User: The target is a GST N-terminal domain-containing protein from the Parcubacteria group: MDYKLILYVKTDCPYCEKVRARAGELNITLEERNIAQMEYLDELMERGGKRQVPFLLDEERGVSMYESDDIIQYLEGRTSK

The starting antibody Fv, numbered sequentially along each chain, is: VH: QVQLVQSGAEVKKPGSSVKVSCKASGGSILPGALSWVRQAPGQGLEWMGWISLVLDKTNYAQKFQGRVIITADESSNTAYMELNSLKSEDTAVYYCAKADILIFISSGRIRLTPFDIWGQGTMVTVSS VL: DIVLTQTPLSLPVSLGDQASISCRSSQSLLDSDGIIFFHWYLQKPGQSPKLLIYKVSNRASGVPDRFSGSGSGTDFTLKISRVEAEDLGVYFCSQSEENGAVTFGAGTKLELK

Predicted starting complex, target first:
């Protein structure tokens, strides 16, 4: 239940919005971290290694990923059984 | 913090197989990836492969492809490494080690965080 | 296949000496985005390996500041400013860049003269 999905984003990011919209459809809560804030850009670089958004981090399961389509597929897989 | 405890030492004949276990405690085996790394006496470290239960995916070093099978069982919180067709040069200490995060860059491109948790090692001796 | 070549393979020292260990990669590890998945481990006698430095220059928790890592591309260096007895053991470089594959250098044994 203390399940945390972090999405690194930037302002005016269509691919970030694509992920956000799909997460909303799936009733999945994302903690958004906008890389306009230097501490979140530093986190993105440390955790992912590329200055690219969206980037998803699932700390509980130990998985992270770039690419909005891959992120959406991952989120869909979490809700289906 | 997660701790990894491995099964005991084994003595095997050439041509046989060995299966080493690695049980996690203080946390789940599920997150990230669990690797197997071996060390022949007086030699360096050699990565054999990893498993991710989350991604239902294994990745084996080319040298061990076809001889190594890495599995894990979430219900028993235990990972296993099986090495088949043993040879004397397979005599080594076998370690399990855990990476916290798999980083999926794009389809088919993955990076691991470093191994920050290691088991105590299991000596496997292969002798005729 | 990325090969890591460590030099020297044996490094005899006196306590208090500076020490420097090199690791060369057969392929550039430089990512255009600037983060390199290159690490150092220390294996003390009779123990499992332990993470020392990650992503070139970041010290793992509890690692003293006398340890520093640097490098890029193909050339990486671990330095110890003043060797203490607890620093003796075998140092391994490692990379995890190529499709989740992991490789290690052959190791550098830091030992007393």
């Amino acid at each position: 239940m203390d399940y945390k999905l972090i999405l690194y984003v930037k302002t005016d990011c269509p691919y970030c919005e694509k992920v956000r919209a799909r997460a909303g459809e799936l009733n999945i809560t994302l903690e958004e971290r906008n890389i306009a804030q230097m501490e979140y850009l530093d986190e993105l670089m440390e955790r992912g290694g590329k200055r690219q958004v969206p980037f998803l981090l699932d700390e509980e399961r130990g998985v992270s990923m770039y690419e909005s389509d891959d992120i959406i597929q991952y989120l869909e897989g979490r809700t289906s059984k | 913090q997660v701790q990894l405890v491995q099964s005991g030492a084994e003595v095997k004949k050439p041509g046989s197989s060995v299966k080493v276990s690695c049980k996690a405690s203080g946390g789940s085996i599920l997150p990230g990836a669990l690797s197997w790394v071996r060390q022949a006496p007086g030699q360096g470290l050699e990565w054999m492969g990893w498993i991710s239960l989350v991604l239902d995916k294994t990745n084996y070093a080319q040298k061990f492809q076809g001889r190594v099978i890495i599995t894990a069982d979430e219900s028993s919180n235990t990972a296993y490494m099986e090495l088949n067709s043993l040879k004397s040069e397979d005599t080594a200490v076998y370690y399990c080690a855990k990476a916290d995060i798999l980083i999926f860059i794009s389809s088919g491109r993955i990076r691991l965080t470093p191994f920050d948790i290691w088991g105590q090692g299991t000596m496997v001796t292969v002798s005729s | 296949d990325i090969v890591l070549t460590q030099t020297p393979l044996s490094l005899p020292v006196s306590l208090g000496d500076q020490a420097s260990i090199s690791c060369r990669s057969s392929q550039s590890l430089l990512d255009s985005d600037g983060i390199i998945f290159f690490h150092w481990y220390l294996q003390k006698p009779g123990q499992s390996p332990k993470l020392l430095i990650y992503k070139v220059s970041n010290r793992a928790s509890g690692v003293p500041d006398r340890f520093s890592g640097s490098g890029s591309g193909t050339d990486f260096t671990l330095k110890i400013s003043r060797v203490e007895a607890e620093d003796l053991g075998v140092y391994f470089c490692s990379q995890s860049e190529e499709n989740g594959a992991v490789t290690f250098g052959a190791g550098t044994k830091l030992e007393l003269k």

Model: All structures and binding effects here are computed estimates that await experimental testing.

User: What does L:I35L do in the antibody's light chain?

Model: L:I35, in CDR-L1, rests against the target's M45 and G49. Predicted affinity is essentially unchanged, so the starting design remains the reference. Leucine keeps only the G49 contact. Nearby, L:D33 gains a salt bridge to target K50 while L:K55 loses one to E46, changes that may offset each other.

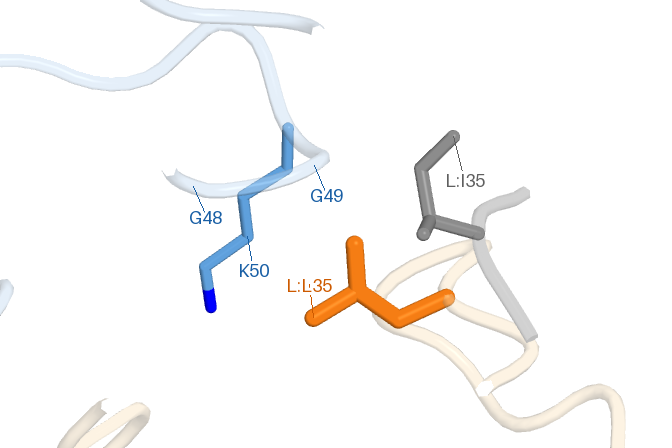
L:I35L beside target G48, G49 and K50, with the old binder overlaid on the new pose (old side chain gray, new orange, target blue). The close-ups each come from a single predicted structure, whose polar contacts are dashed; the discussion ignores those that don't recur across predictions.

User: And H:P31E, in the heavy chain?

Model: H:P31, in CDR-H1, lies against target E60 and R61. The design scores below the reference. Its pose is too uncertain to assign contacts, but glutamate may sacrifice proline's rigidity or be repelled by E60.

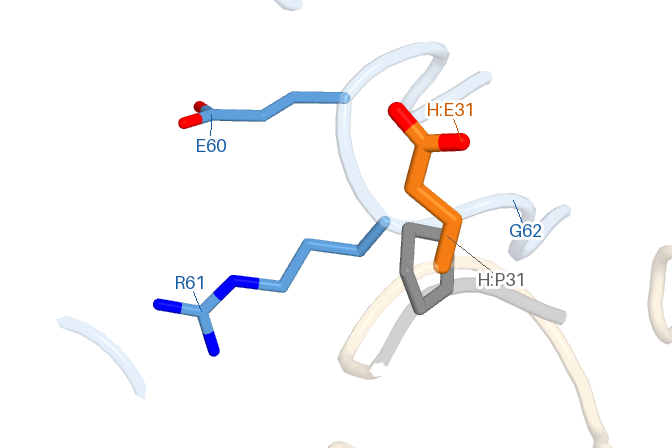
H:P31E with target E60, R61 and G62.

User: What about H:G32E, next door?

Model: H:G32 makes a backbone-to-backbone hydrogen bond with target R61. Predicted affinity decreases sharply, and no reliable pose emerges. With the backbones so close, there may be little room for a side chain.

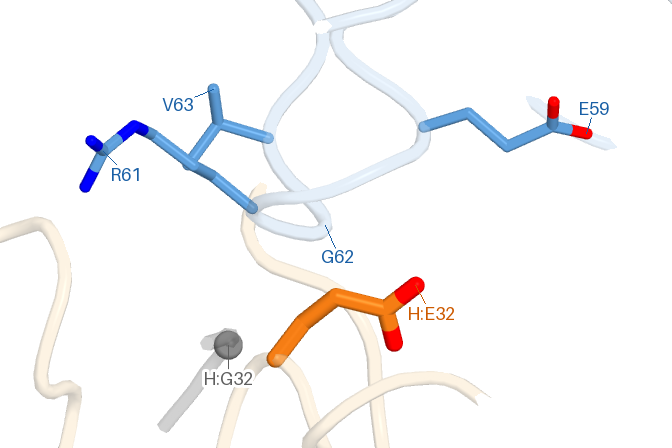
H:G32E with target E59, R61, G62 and V63.

User: How does H:V54K fare?

Model: H:V54, in CDR-H2, contacts target R61 and V63. Lysine is predicted to impair binding. The complex cannot be placed with confidence, though a long, positive side chain plausibly fits poorly beside R61.

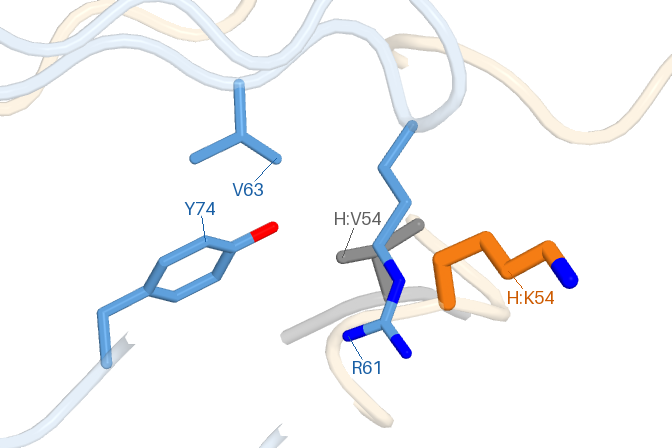
H:V54K with target R61, V63 and Y74.

User: What happens with L:Y54H?

Model: This framework tyrosine only grazes target E46. The design scores level with the reference and is not kept. Histidine's contact is equally faint, suggesting that neither ring contributes much.

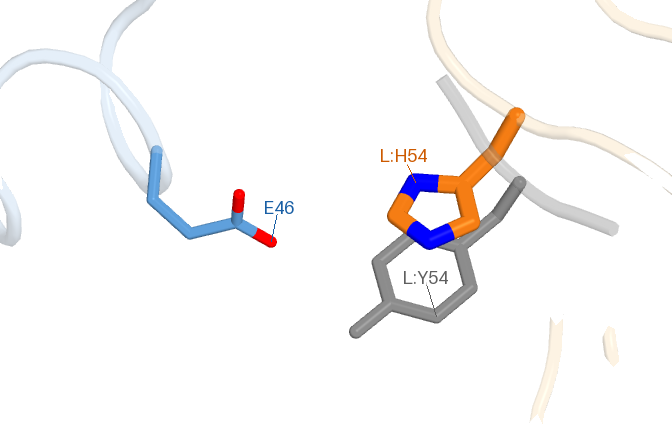
L:Y54H with target E46.

User: What about H:G32D?

Model: This again replaces the glycine bonded to the backbone of target R61. Predicted affinity is far lower, with no dependable pose. Shortening the acid is no remedy, which fits a site too tight for either.

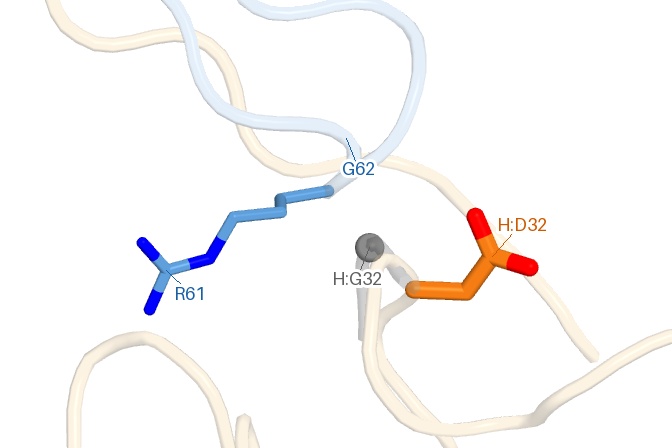
H:G32D overlaid on the earlier design's pose, with target R61 and G62.

User: And H:V54A?

Model: The valine sits against target R61 and V63. Predicted affinity increases, and this design becomes the reference. Alanine still touches R61 and adds a hydrogen bond to it from its own backbone, perhaps because a smaller side chain lets the loop approach more closely.

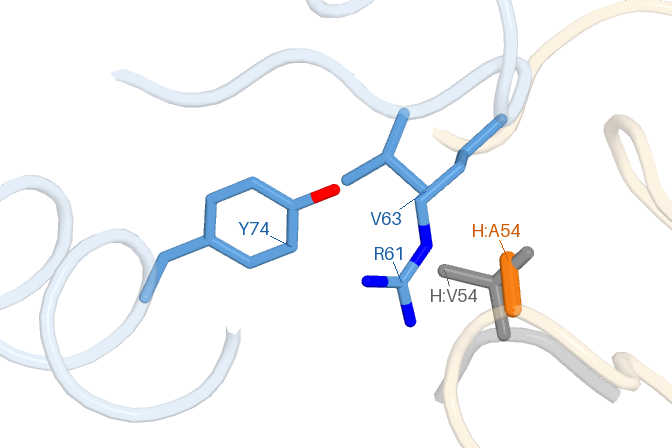
H:V54A with target R61, V63 and Y74.

User: From there, what does H:A54G do?

Model: H:A54 holds target R61 through packing and that hydrogen bond. Glycine scores about the same, so alanine stays. H:G54 merely brushes R61, V63 and Y74, so smallness may matter more here than any particular contact.

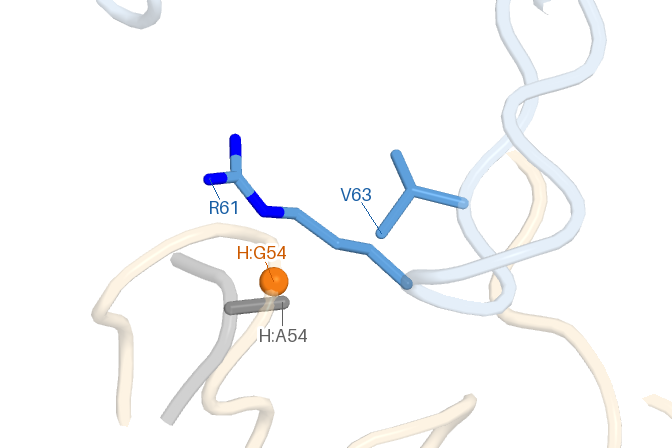
H:A54G with target R61 and V63.

User: What about H:I103L, in CDR-H3?

Model: In the reference, H:I103 makes only glancing contact with target R47 and S64. The design scores far above it and becomes the new reference.

The pose shifts: leucine settles against target V63 and M65, and its backbone hydrogen-bonds to that of S64. The backbone bond to G62 passes from H:L102 to H:I101. H:L30 now meets R61 and H:D100 takes over the packing against G62, while H:L55 leaves V63. Moving the side-chain branch away from the backbone probably lets the loop align better with this target strand.

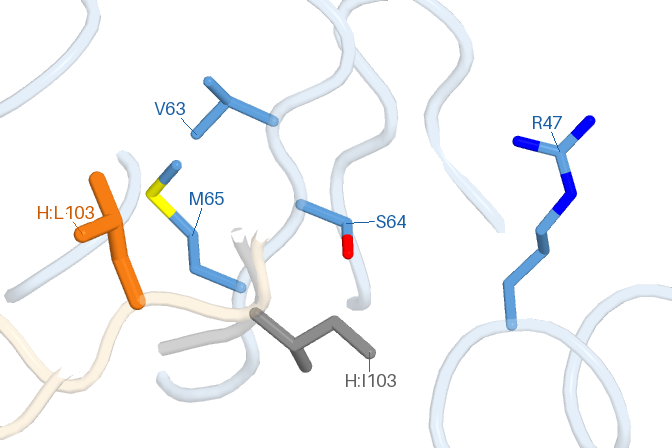
H:I103L with target R47, V63, S64 and M65.

User: How does H:G32L compare?

Model: The glycine still bonds to the backbone of target R61. Leucine is predicted to impair binding severely. It finds no stable contact, and H:L30, H:P31 and H:D100 lose their packing against R61, E60 and G62, respectively, although CDR-H3 picks up other contacts. Since acidic and hydrophobic replacements both suffer, glycine's size or backbone flexibility is probably what counts.

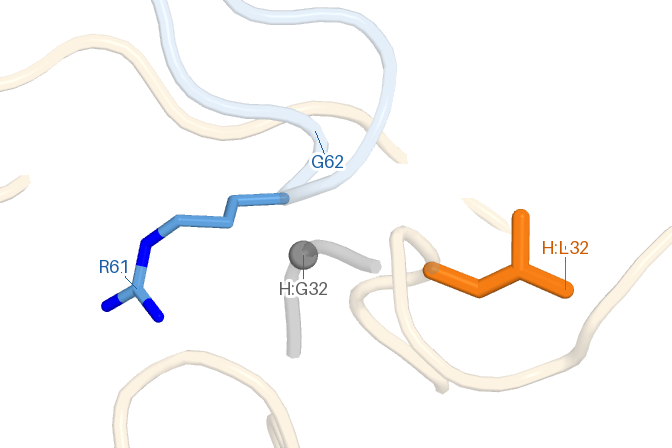
H:G32L with target R61 and G62.

User: What does L:Y54R change?

Model: In the current pose, the tyrosine leans on target E46. Predicted affinity holds steady, and the reference is retained. Arginine keeps the contact and adds a salt bridge to E46, whose benefit may be cancelled by the cost of taking charged groups out of water.

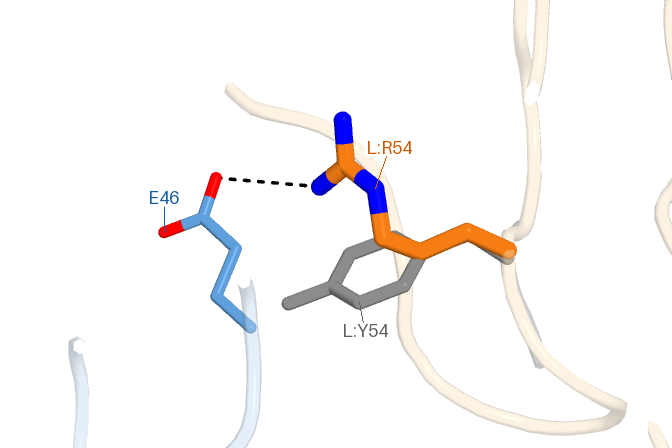
L:Y54R with target E46.

User: And H:L102V?

Model: H:L102 nestles against target F55 and S64. With valine, predicted affinity is lower. It loses F55 and only skims S64, and the salt bridge from L:D33 to K50 disappears. H:L103 gains contact with Y74 and L:I35 with Y66, but these apparently cannot make up for valine's shorter reach.

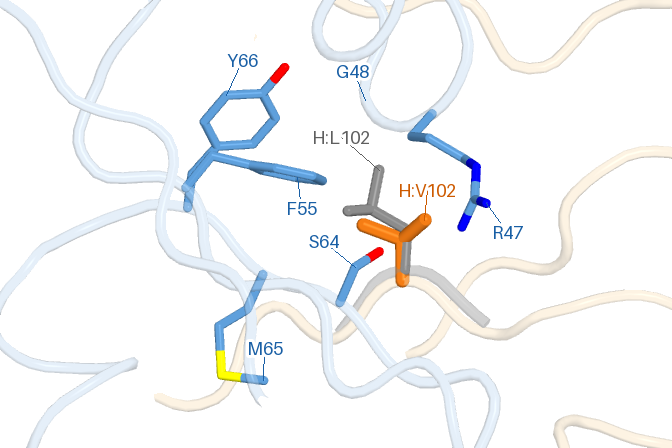
H:L102V with target R47, G48, F55, S64, M65 and Y66.

User: What about L:I35T?

Model: L:I35 now lies against target G49 and K50. This design scores below the reference. Threonine retains just a light touch on K50. Given that leucine is tolerated in the earlier pose, the position seems to prefer a larger, nonpolar side chain.

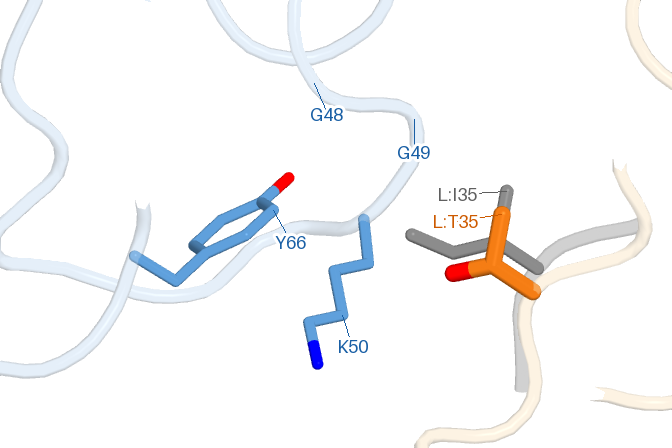
L:I35T with target G48, G49, K50 and Y66.

User: What happens with H:D100L+H:L102R?

Model: H:D100 contacts target G62, and H:L102 contacts F55 and S64. The pair is predicted to improve binding, and both replacements join the reference.

H:L100 keeps the G62 contact. H:R102 lies against G48 and F55 and hydrogen-bonds to S64 and the backbones of R47 and G48. Elsewhere, H:L103 gains Y74, while H:P31 loses its packing with R61, L:Y54 its packing with E46, and L:D33 its salt bridge to K50. Arginine's stem may stand in for leucine while its tip reaches backbone carbonyls, but neither replacement appears alone, so the credit cannot be divided.

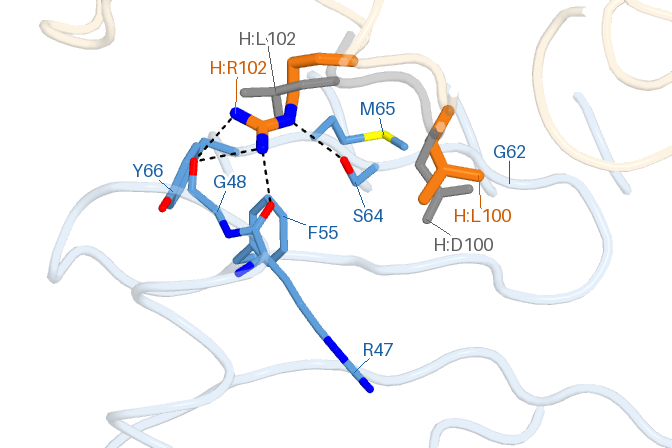
H:D100L+H:L102R with target R47, G48, F55, G62 and S64 through Y66.

User: And H:L103R?

Model: H:L103 fits against target V63, M65 and Y74, with a backbone bond to S64. Predicted affinity decreases steeply. Arginine preserves that bond and the V63 contact but loses M65 and Y74, though H:I105 now reaches M65. This largely hydrophobic patch probably accommodates a charge poorly.

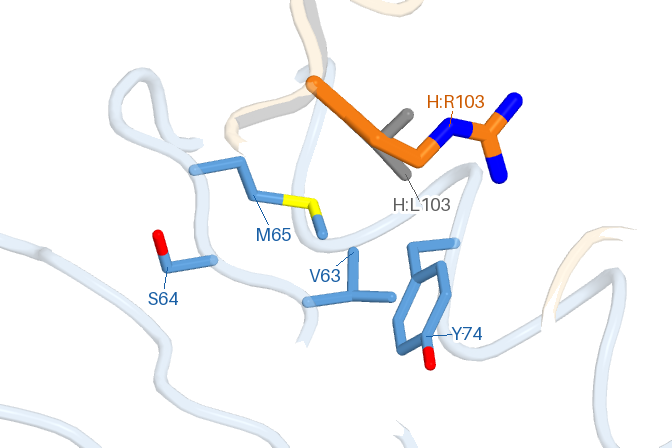
H:L103R with target V63, S64, M65 and Y74.

User: Which design is best overall?

Model: H:V54A+H:D100L+H:L102R+H:I103L scores far above the start and has a confidently modelled interface: VH: QVQLVQSGAEVKKPGSSVKVSCKASGGSILPGALSWVRQAPGQGLEWMGWISLALDKTNYAQKFQGRVIITADESSNTAYMELNSLKSEDTAVYYCAKALIRLFISSGRIRLTPFDIWGQGTMVTVSS VL: DIVLTQTPLSLPVSLGDQASISCRSSQSLLDSDGIIFFHWYLQKPGQSPKLLIYKVSNRASGVPDRFSGSGSGTDFTLKISRVEAEDLGVYFCSQSEENGAVTFGAGTKLELK

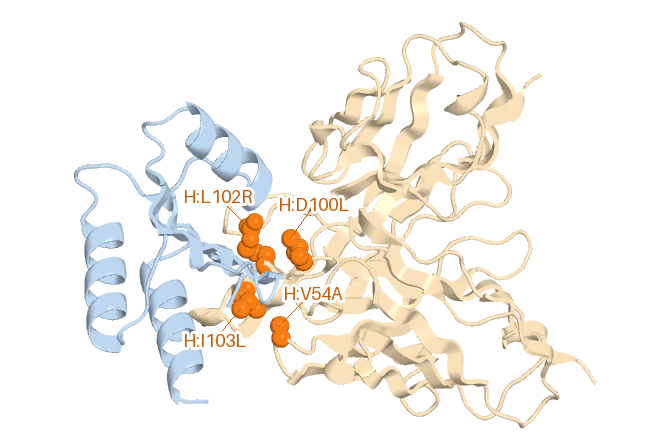
The final complex, with the target pale blue, the binder pale orange and the replaced side chains as orange spheres.

User: What does this target want from a binder?

Model: The predictions favor a CDR-H3 that pairs with the target's strand, through backbone bonds from H:I101 and H:L103 to the G62–S64 stretch. Leucine suits H:103, against V63, M65 and Y74. Arginine at H:102, reaching R47, G48 and F55, is favored together with leucine at H:100. H:I105 and H:S106 extend the interface to the target's helix around D70, though alternatives there are untested.

Around target R61, the preference is for proline at H:31, glycine at H:32 and a small residue at H:54. Near G49, L:35 appears to need a nonpolar side chain such as isoleucine or leucine, whereas L:54 is tolerant.

The predictions argue most strongly against replacing H:G32 or putting arginine at H:103, and also against glutamate at H:31, lysine at H:54, valine at H:102 and threonine at L:35.